Antibody replacements at the surface of a bacterial cupin domain

The target is a cupin type-2 domain-containing protein from Pseudomonadota, possibly just one domain of it. The binder, an antibody Fv, sits on a patch of strands and neighboring loops.

Target: MKEGKRELRLEGIQSETVMDGADMRARVYTLAAGQRIPWHYHSKIADAFFCLDGPMVVETRAPGAKHLLHAGDRCTVPPMTAHCVYGANDGSCKYLILQGVGEYDNHAVGG

Starting Fv: VH: EVQLVESGGGLVQPGGSLRLSCAASGFTLSDYLMHWVRQAPGKGLEWVASIFASGSGTSYADSVKGRFTISADTSKNTAYLQMNSLRAEDTAVYYCARDLFAGSFGIVIGGMAYWGQGTLVTVSS VL: DIQMTQSPSSLSASVGDRVTITCRASQSNIDSSLAWYQQKPGKAPKLLIYSDEYRLSGVPSRFSGSRSGTDFTLTISSLQPEDFATYYCQQDDLGESWTFGQGTKVELK

Predicted complex (target, then binder):
């Protein structure tokens, strides 16, 4: 299991690097049916999600909210907010994520 | 302070039509998922319809599909429920409710945190 | 639409009692979440618990919610005089519907 500032390892999840900068990065992720981004948070950066092919869910803790995104929808998860990402009803989805501004880290949490 | 005020209830004959209004203040209506929920006299709560006015999201209970239309006028900060082909079983107090979380660029689901006082609709011959 | 079966339909309890109310969803939808509402006669419902277990700000800590699969529970750890009311669960089916249970009336014994 990875803890702290280590890079999130997304075994079996298709990703595409769009851009890398000094203090932010942009990725496109494709989640197959049943795939999920596990619960985690970032200490310094926000995640901005842009749905390309949905519906998808970005689920948070504190507050316990479900962001339901269709293609063209978006949401932002601030630092220190645990979240998890999946296609609605165990379906597939595809999204652009902007991560920044600041140093990337990943803190896995249970759930 | 968040306030929701329903209006437009009244007595109507079966087969008739009625439009309910939910005037919102203290928040921008189009930022939130808005709901209509009804309660027949002496009965439990029944969800009727929901709208997210910043998108194209509407949903309806099976019991009202094809007869009721939920809509919003963002310039008046008001949601509406157009009720057509009314039946006796539509008799209820109709509540407007706002969901807990803002979601300007997508729906955010939490729970129906703010409710109006309700408006009575009676469908009787 | 998912059916919500709430039990019991009514119960009688004394001040200080632990009260447990259960809702069961007709299908396993792991992505849905459940809310709990309190309603007193002549009043609009009041949200207590959202997203299965989160207590709305201002709701007393004696109220708690939990989930196990398709079974959802509201617990009042020590019933107070103001808690005599009807309680409803409601699930969201990820925005497709917002189905309420039939309600549980909690009455003074």
């Amino acid at each position: 299991m990875k803890e702290g500032k280590r890079e999130l390892r997304l075994e079996g999840i298709q990703s595409e690097t769009v851009m890398d900068g000094a203090d932010m990065r942009a990725r496109v992720y494709t989640l197959a049916a049943g795939q999920r981004i596990p619960w985690h948070y970032h200490s310094k950066i926000a995640d901005a999600f842009f749905c390309l092919d949905g519906p998808m869910v970005v689920e948070t803790r504190a507050p316990g909210a479900k962001h339901l995104l269709h293609a063209g929808d978006r949401c932002t998860v601030p630092p220190m907010t645990a979240h998890c990402v999946y296609g609605a009803n165990d379906g597939s989805c595809k999204y652009l994520i902007l991560q920044g501004v600041g140093e990337y880290d990943n803190h896995a949490v249970g759930g | 302070e968040v306030q929701l005020v329903e209006s437009g209830g009244g007595l109507v004959q079966p087969g008739g039509s009625l439009r309910l209004s939910c005037a919102a203040s203290g928040f921008t209506l189009s930022d939130y998922l808005m709901h209509w929920v009804r309660q027949a006299p002496g009965k439990g709560l029944e969800w009727v319809a929901s709208i997210f006015a910043s998108g194209s999201g509407t949903s309806y209970a099976d019991s009202v599909k094809g007869r009721f239309t939920i809509s919003a006028d963002t310039s008046k900060n008001t949601a509406y429920l157009q009720m057509n082909s009314l039946r006796a079983e539509d008799t209820a107090v109709y509540y407007c409710a706002r969901d807990l979380f803002a979601g300007s660029f997508g729906i955010v689901i939490g729970g129906m945190a703010y409710w109006g006082q309700g408006t009575l609709v009676t469908v009787s011959s | 639409d998912i059916q919500m079966t709430q039990s019991p339909s009514s119960l009688s309890a004394s001040v200080g009692d632990r009260v447990t109310i259960t809702c069961r969803a007709s299908q396993s939808n792991i992505d849905s979440s459940l809310a709990w509402y309190q309603q007193k006669p002549g009043k609009a419902p009041k949200l207590l618990i959202y997203s299965d277990e989160y207590r709305l700000s201002g709701v007393p800590s004696r109220f708690s919610g939990s989930r196990s699969g398709t079974d959802f529970t509201l617990t009042i750890s020590s019933l107070q005089p103001e808690d005599f009311a009807t309680y409803y669960c409601q699930q969201d089916d990820l925005g497709e519907s917002w189905t309420f249970g039939q309600g549980t009336k909690v009455e003074l014994k």

All structures and effects on binding here come from computation, not experiment. Numbering is sequential along each chain. Binder residues carry VH or VL, and bare residue names belong to the target.

At the start, CDR-H3 makes backbone hydrogen bonds through VH I109, VH I107 and VH F105 to K66, L68 and R74, respectively. The light chain reaches from G64 across to Y86. Each candidate is built on and compared with the reference, the best design so far.

With VL D31Q+S33W applied, predicted binding is sharply reduced. VL D31 forms a salt bridge with R36, hydrogen-bonds to the K66 backbone and rests on Y86, while VL S33 only grazes K66. The variant has no reliable pose, so lost charge and added bulk cannot be told apart as causes.

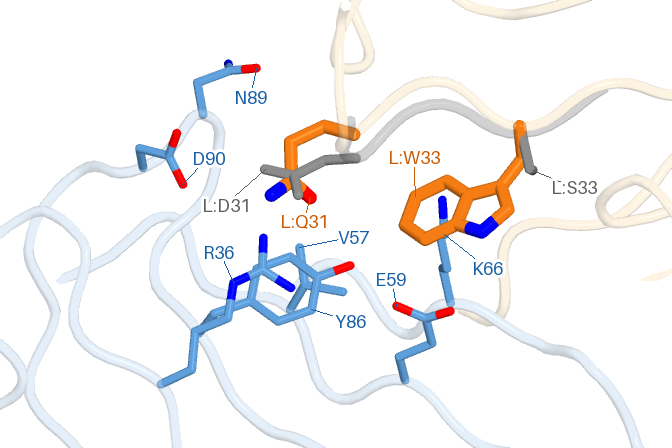
VL D31Q+S33W laid onto the earlier pose near R36, K66 and Y86, with old side chains gray, new ones orange and target residues blue. Each close-up shows one of several predicted models, with close polar atoms joined by dashes; the description keeps to bonds found in a majority of the models.

For VL L94V, the computed call is much worse. This CDR-L3 leucine lies against V57 and A88. The shorter valine may lose that hydrophobic contact, though the model settles on no pose that could show it.

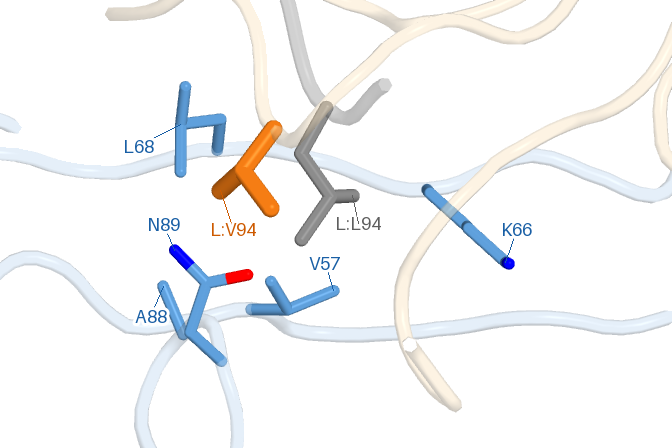
VL L94V beside V57 and A88.

In silico, the affinity of VH F101W + VL D31S declines relative to the reference. The CDR-H3 tryptophan keeps phenylalanine's packing on P63 and A65 and adds a hydrogen bond to the G64 backbone, but VL S51 loses its own bond there. The serine gives up R36 and Y86 while gaining a bond to the N89 backbone. Either trade could be responsible.

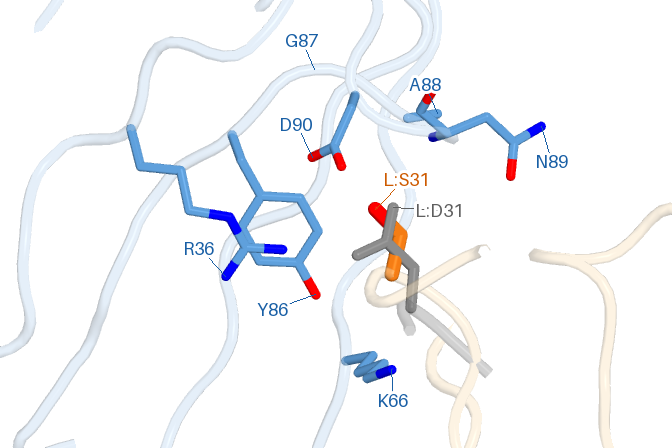
VL D31S with R36, K66, Y86 and N89.

It would seem that VH F101K + VL Y54H leaves predicted affinity far lower. The original aromatics cover the P63 to A65 stretch, with VL Y54 of CDR-L2 on G64. No dependable pose emerges. A charged lysine and a smaller, more polar ring plausibly suit this uncharged surface poorly.

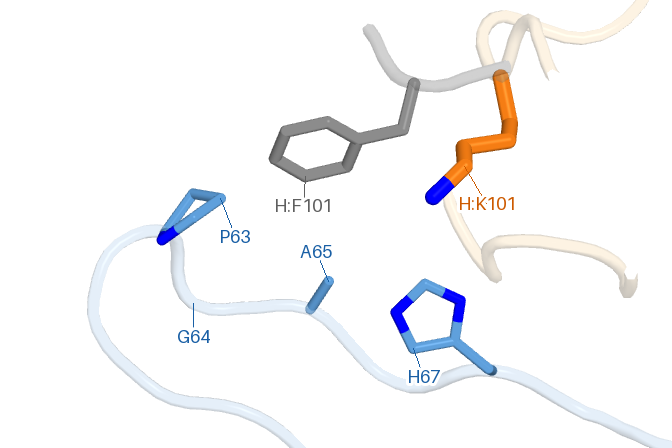
VH F101K beside P63, G64 and A65.

Judged against the reference, VL Y50R confers greatly diminished binding in the model. This framework tyrosine also lies on G64, where the absence of a side chain lets a flat ring approach the backbone. Flexible, charged arginine is probably a poor substitute, and its pose is uncertain.

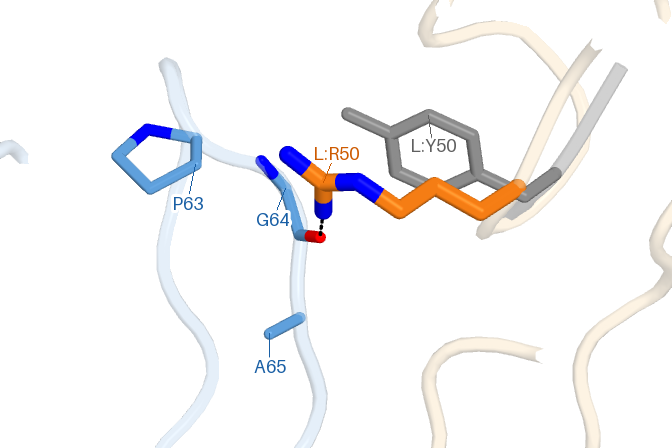
VL Y50R near P63, G64 and A65.

Against the reference, VH F105W + VL S51A likely loses on binding. Tryptophan retains the backbone bond and packing with R74. Alanine still touches G64 but has no hydroxyl to bond to its backbone. That is the visible loss, although the larger ring may also contribute.

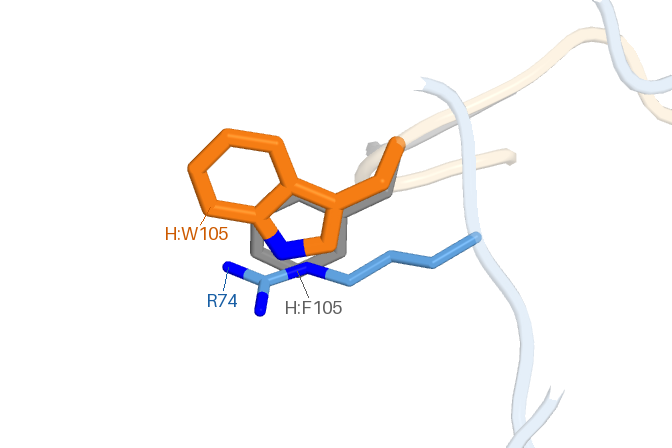
VH F105W next to R74.

With VH I109Y + VL L94A applied, modelled binding drops steeply. One replacement enlarges the residue whose backbone pairs with K66, and the other cuts back the side chain on V57 and A88. Without a trustworthy pose, the blame stays unassigned.

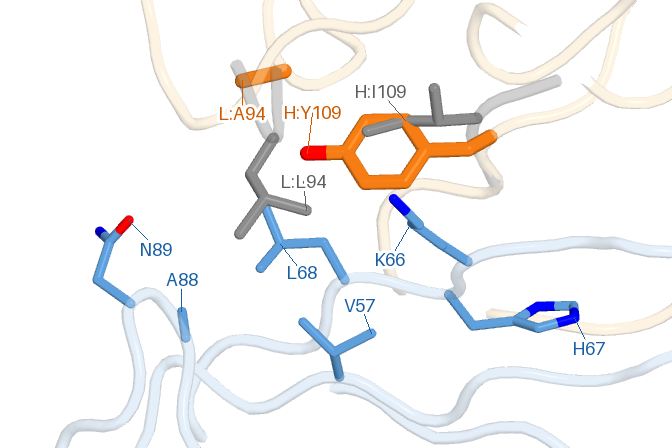
VH I109Y + VL L94A with V57, K66, L68 and A88.

For VH G57R + VL L94V, the computed call is better, and this becomes the reference. VH G57 in CDR-H2 has no steady contact, whereas arginine reaches H70, packing and hydrogen-bonding there. The valine only brushes V57, K66 and L68. Elsewhere, VH I107 settles on L68, and VL S33 bonds to K66 as VL S32 lets go. Since VL L94V alone fares badly, the arginine appears to more than compensate, perhaps by anchoring another part of the Fv.

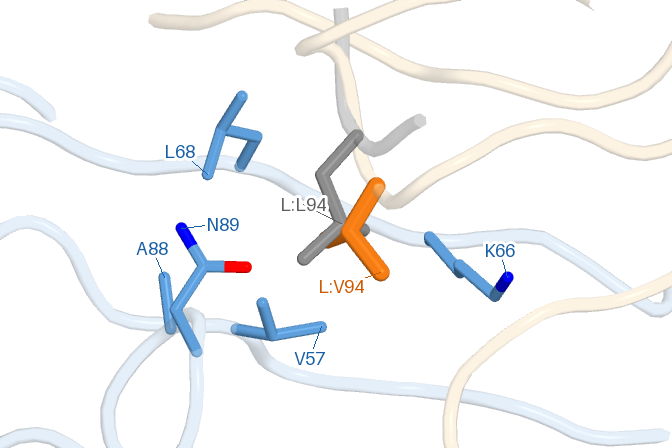
VL L94V among V57, K66 and L68.

In silico, the affinity of VL D31G improves over the reference, so it is carried forward. The aspartate pairs with R36 but also sits near the acidic E59 and D90. Glycine keeps the K66 backbone bond, while neighboring VL I30 gains packing on R36 and Y86, and VH I109 on K66. Less repulsion and more room seem to outweigh the salt bridge. Removing the charge may not be the whole story, since glutamine and serine did that in losing pairs.

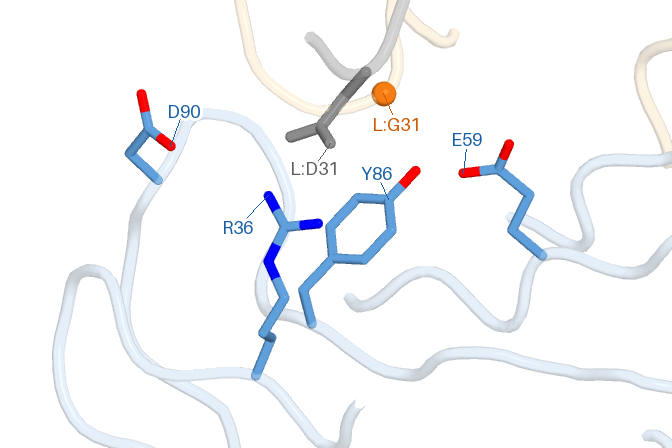
VL D31G with R36, E59, Y86 and D90.

It would seem that VL I30Q leaves predicted affinity about where it was, and the reference stands. The CDR-L1 isoleucine touches R36, Y86, N89 and D90. Glutamine keeps only Y86, and VL Y54 loses a contact with R61. The contacts do not explain why this costs so little.

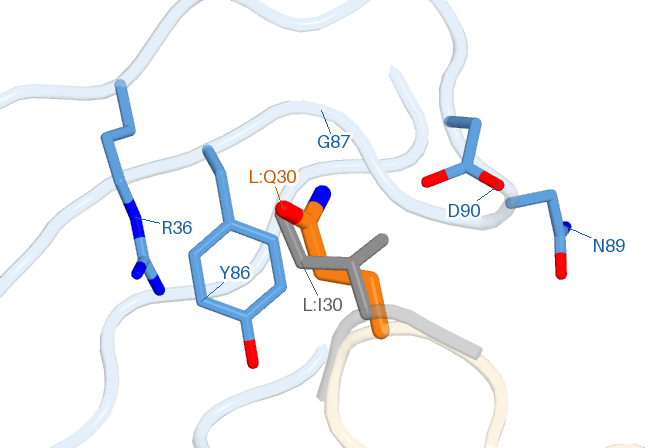
VL I30Q near R36, Y86, N89 and D90.

Judged against the reference, VL R55L confers essentially no change in computed binding and is not kept. Neither side chain at this CDR-L2 position steadily touches the target, which fits the tie, though VL V94 gains packing on K66.

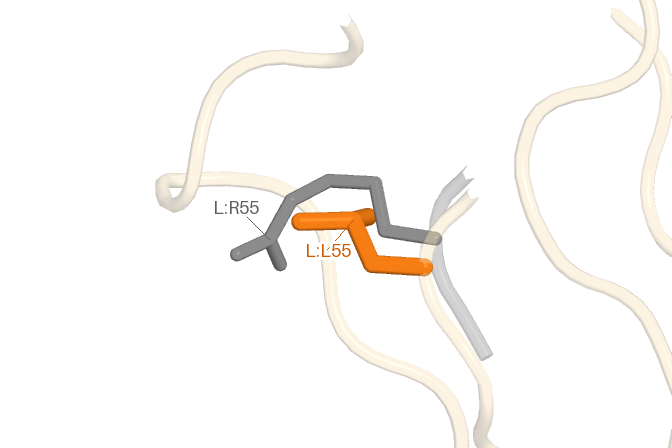
VL R55L, with no target residue close enough to draw.

Against the reference, VH G55R + VL I30Q likely wins on binding and takes its place. Where the CDR-H2 glycine makes no lasting contact, arginine lies along D73, forms a salt bridge with it and bonds to the G72 backbone. The glutamine keeps Y86 and bonds to the G87 backbone, while VH R57 loses its hydrogen bond to H70. Because VL I30Q alone ties, the gain probably comes from the new arginine meeting an acidic partner.

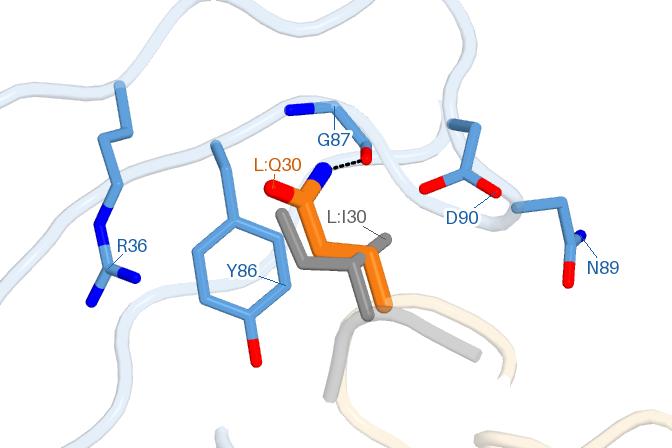
VL I30Q with Y86 and G87.

With VH F101M + VL E96F applied, expected binding is greatly reduced, so the reference stays. Methionine still contacts P63 and A65, and the CDR-L3 phenylalanine finds L68 where glutamate scarcely reached N89. However, VL Y50 comes off G64. That loss may matter, but the contacts hardly account for so large a drop.

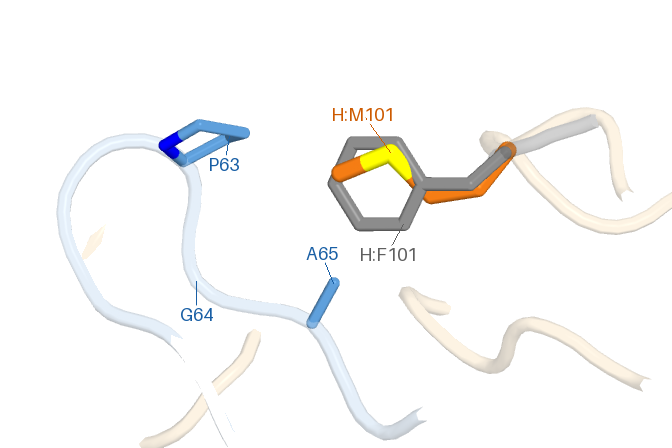
VH F101M beside P63, G64 and A65.

For VH F101Y + VL G31K, the computed call is much worse. Tyrosine preserves the packing on P63 and A65. Lysine rests on Y86, but the K66 backbone bond disappears, as do the VL Q30 contact with Y86 and the VH R55 bond to G72. A long, positive side chain may crowd the region near R36, although the tyrosine's effect is not separated out.

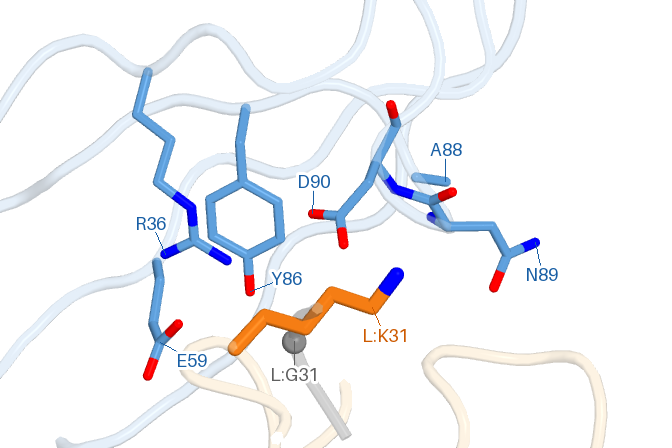
VL G31K near R36, E59, Y86 and D90.

The overall best design carries VH G55R+G57R and VL I30Q+D31G+L94V. Its predicted binding is far better than the start's, and its modelled interface is confident.

Final Fv: VH: EVQLVESGGGLVQPGGSLRLSCAASGFTLSDYLMHWVRQAPGKGLEWVASIFASRSRTSYADSVKGRFTISADTSKNTAYLQMNSLRAEDTAVYYCARDLFAGSFGIVIGGMAYWGQGTLVTVSS VL: DIQMTQSPSSLSASVGDRVTITCRASQSNQGSSLAWYQQKPGKAPKLLIYSDEYRLSGVPSRFSGSRSGTDFTLTISSLQPEDFATYYCQQDDVGESWTFGQGTKVELK

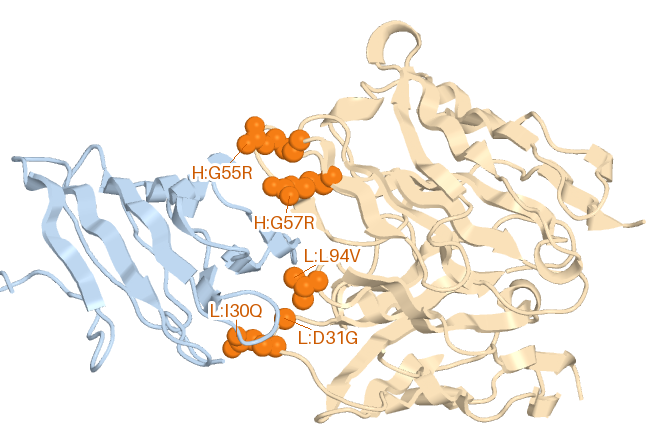
The final complex, with the target pale blue, the binder pale orange and side chains that differ from the start as orange spheres.

The predictions favor keeping the CDR-H3 backbone bonds to K66, L68 and R74, with hydrophobic side chains at VH 105 and VH 107 to 109. K66 also takes hydrogen bonds from VL G31 and VL S33 and a salt bridge from VL D92. Around P63 to A65, they favor aromatics at VL 50 and VL 54, the VL S51 hydroxyl and phenylalanine at VH 101, though only VL 50 is tested alone. Arginines at VH 55 and VH 57 extend the interface to D73 and H70.

Glycine is preferred at VL 31, while VL 30 accepts isoleucine or glutamine against Y86. The predictions argue against positive charge over P63 to A65, a larger side chain at VL 31, and shortening VL L94 without added support such as VH R57.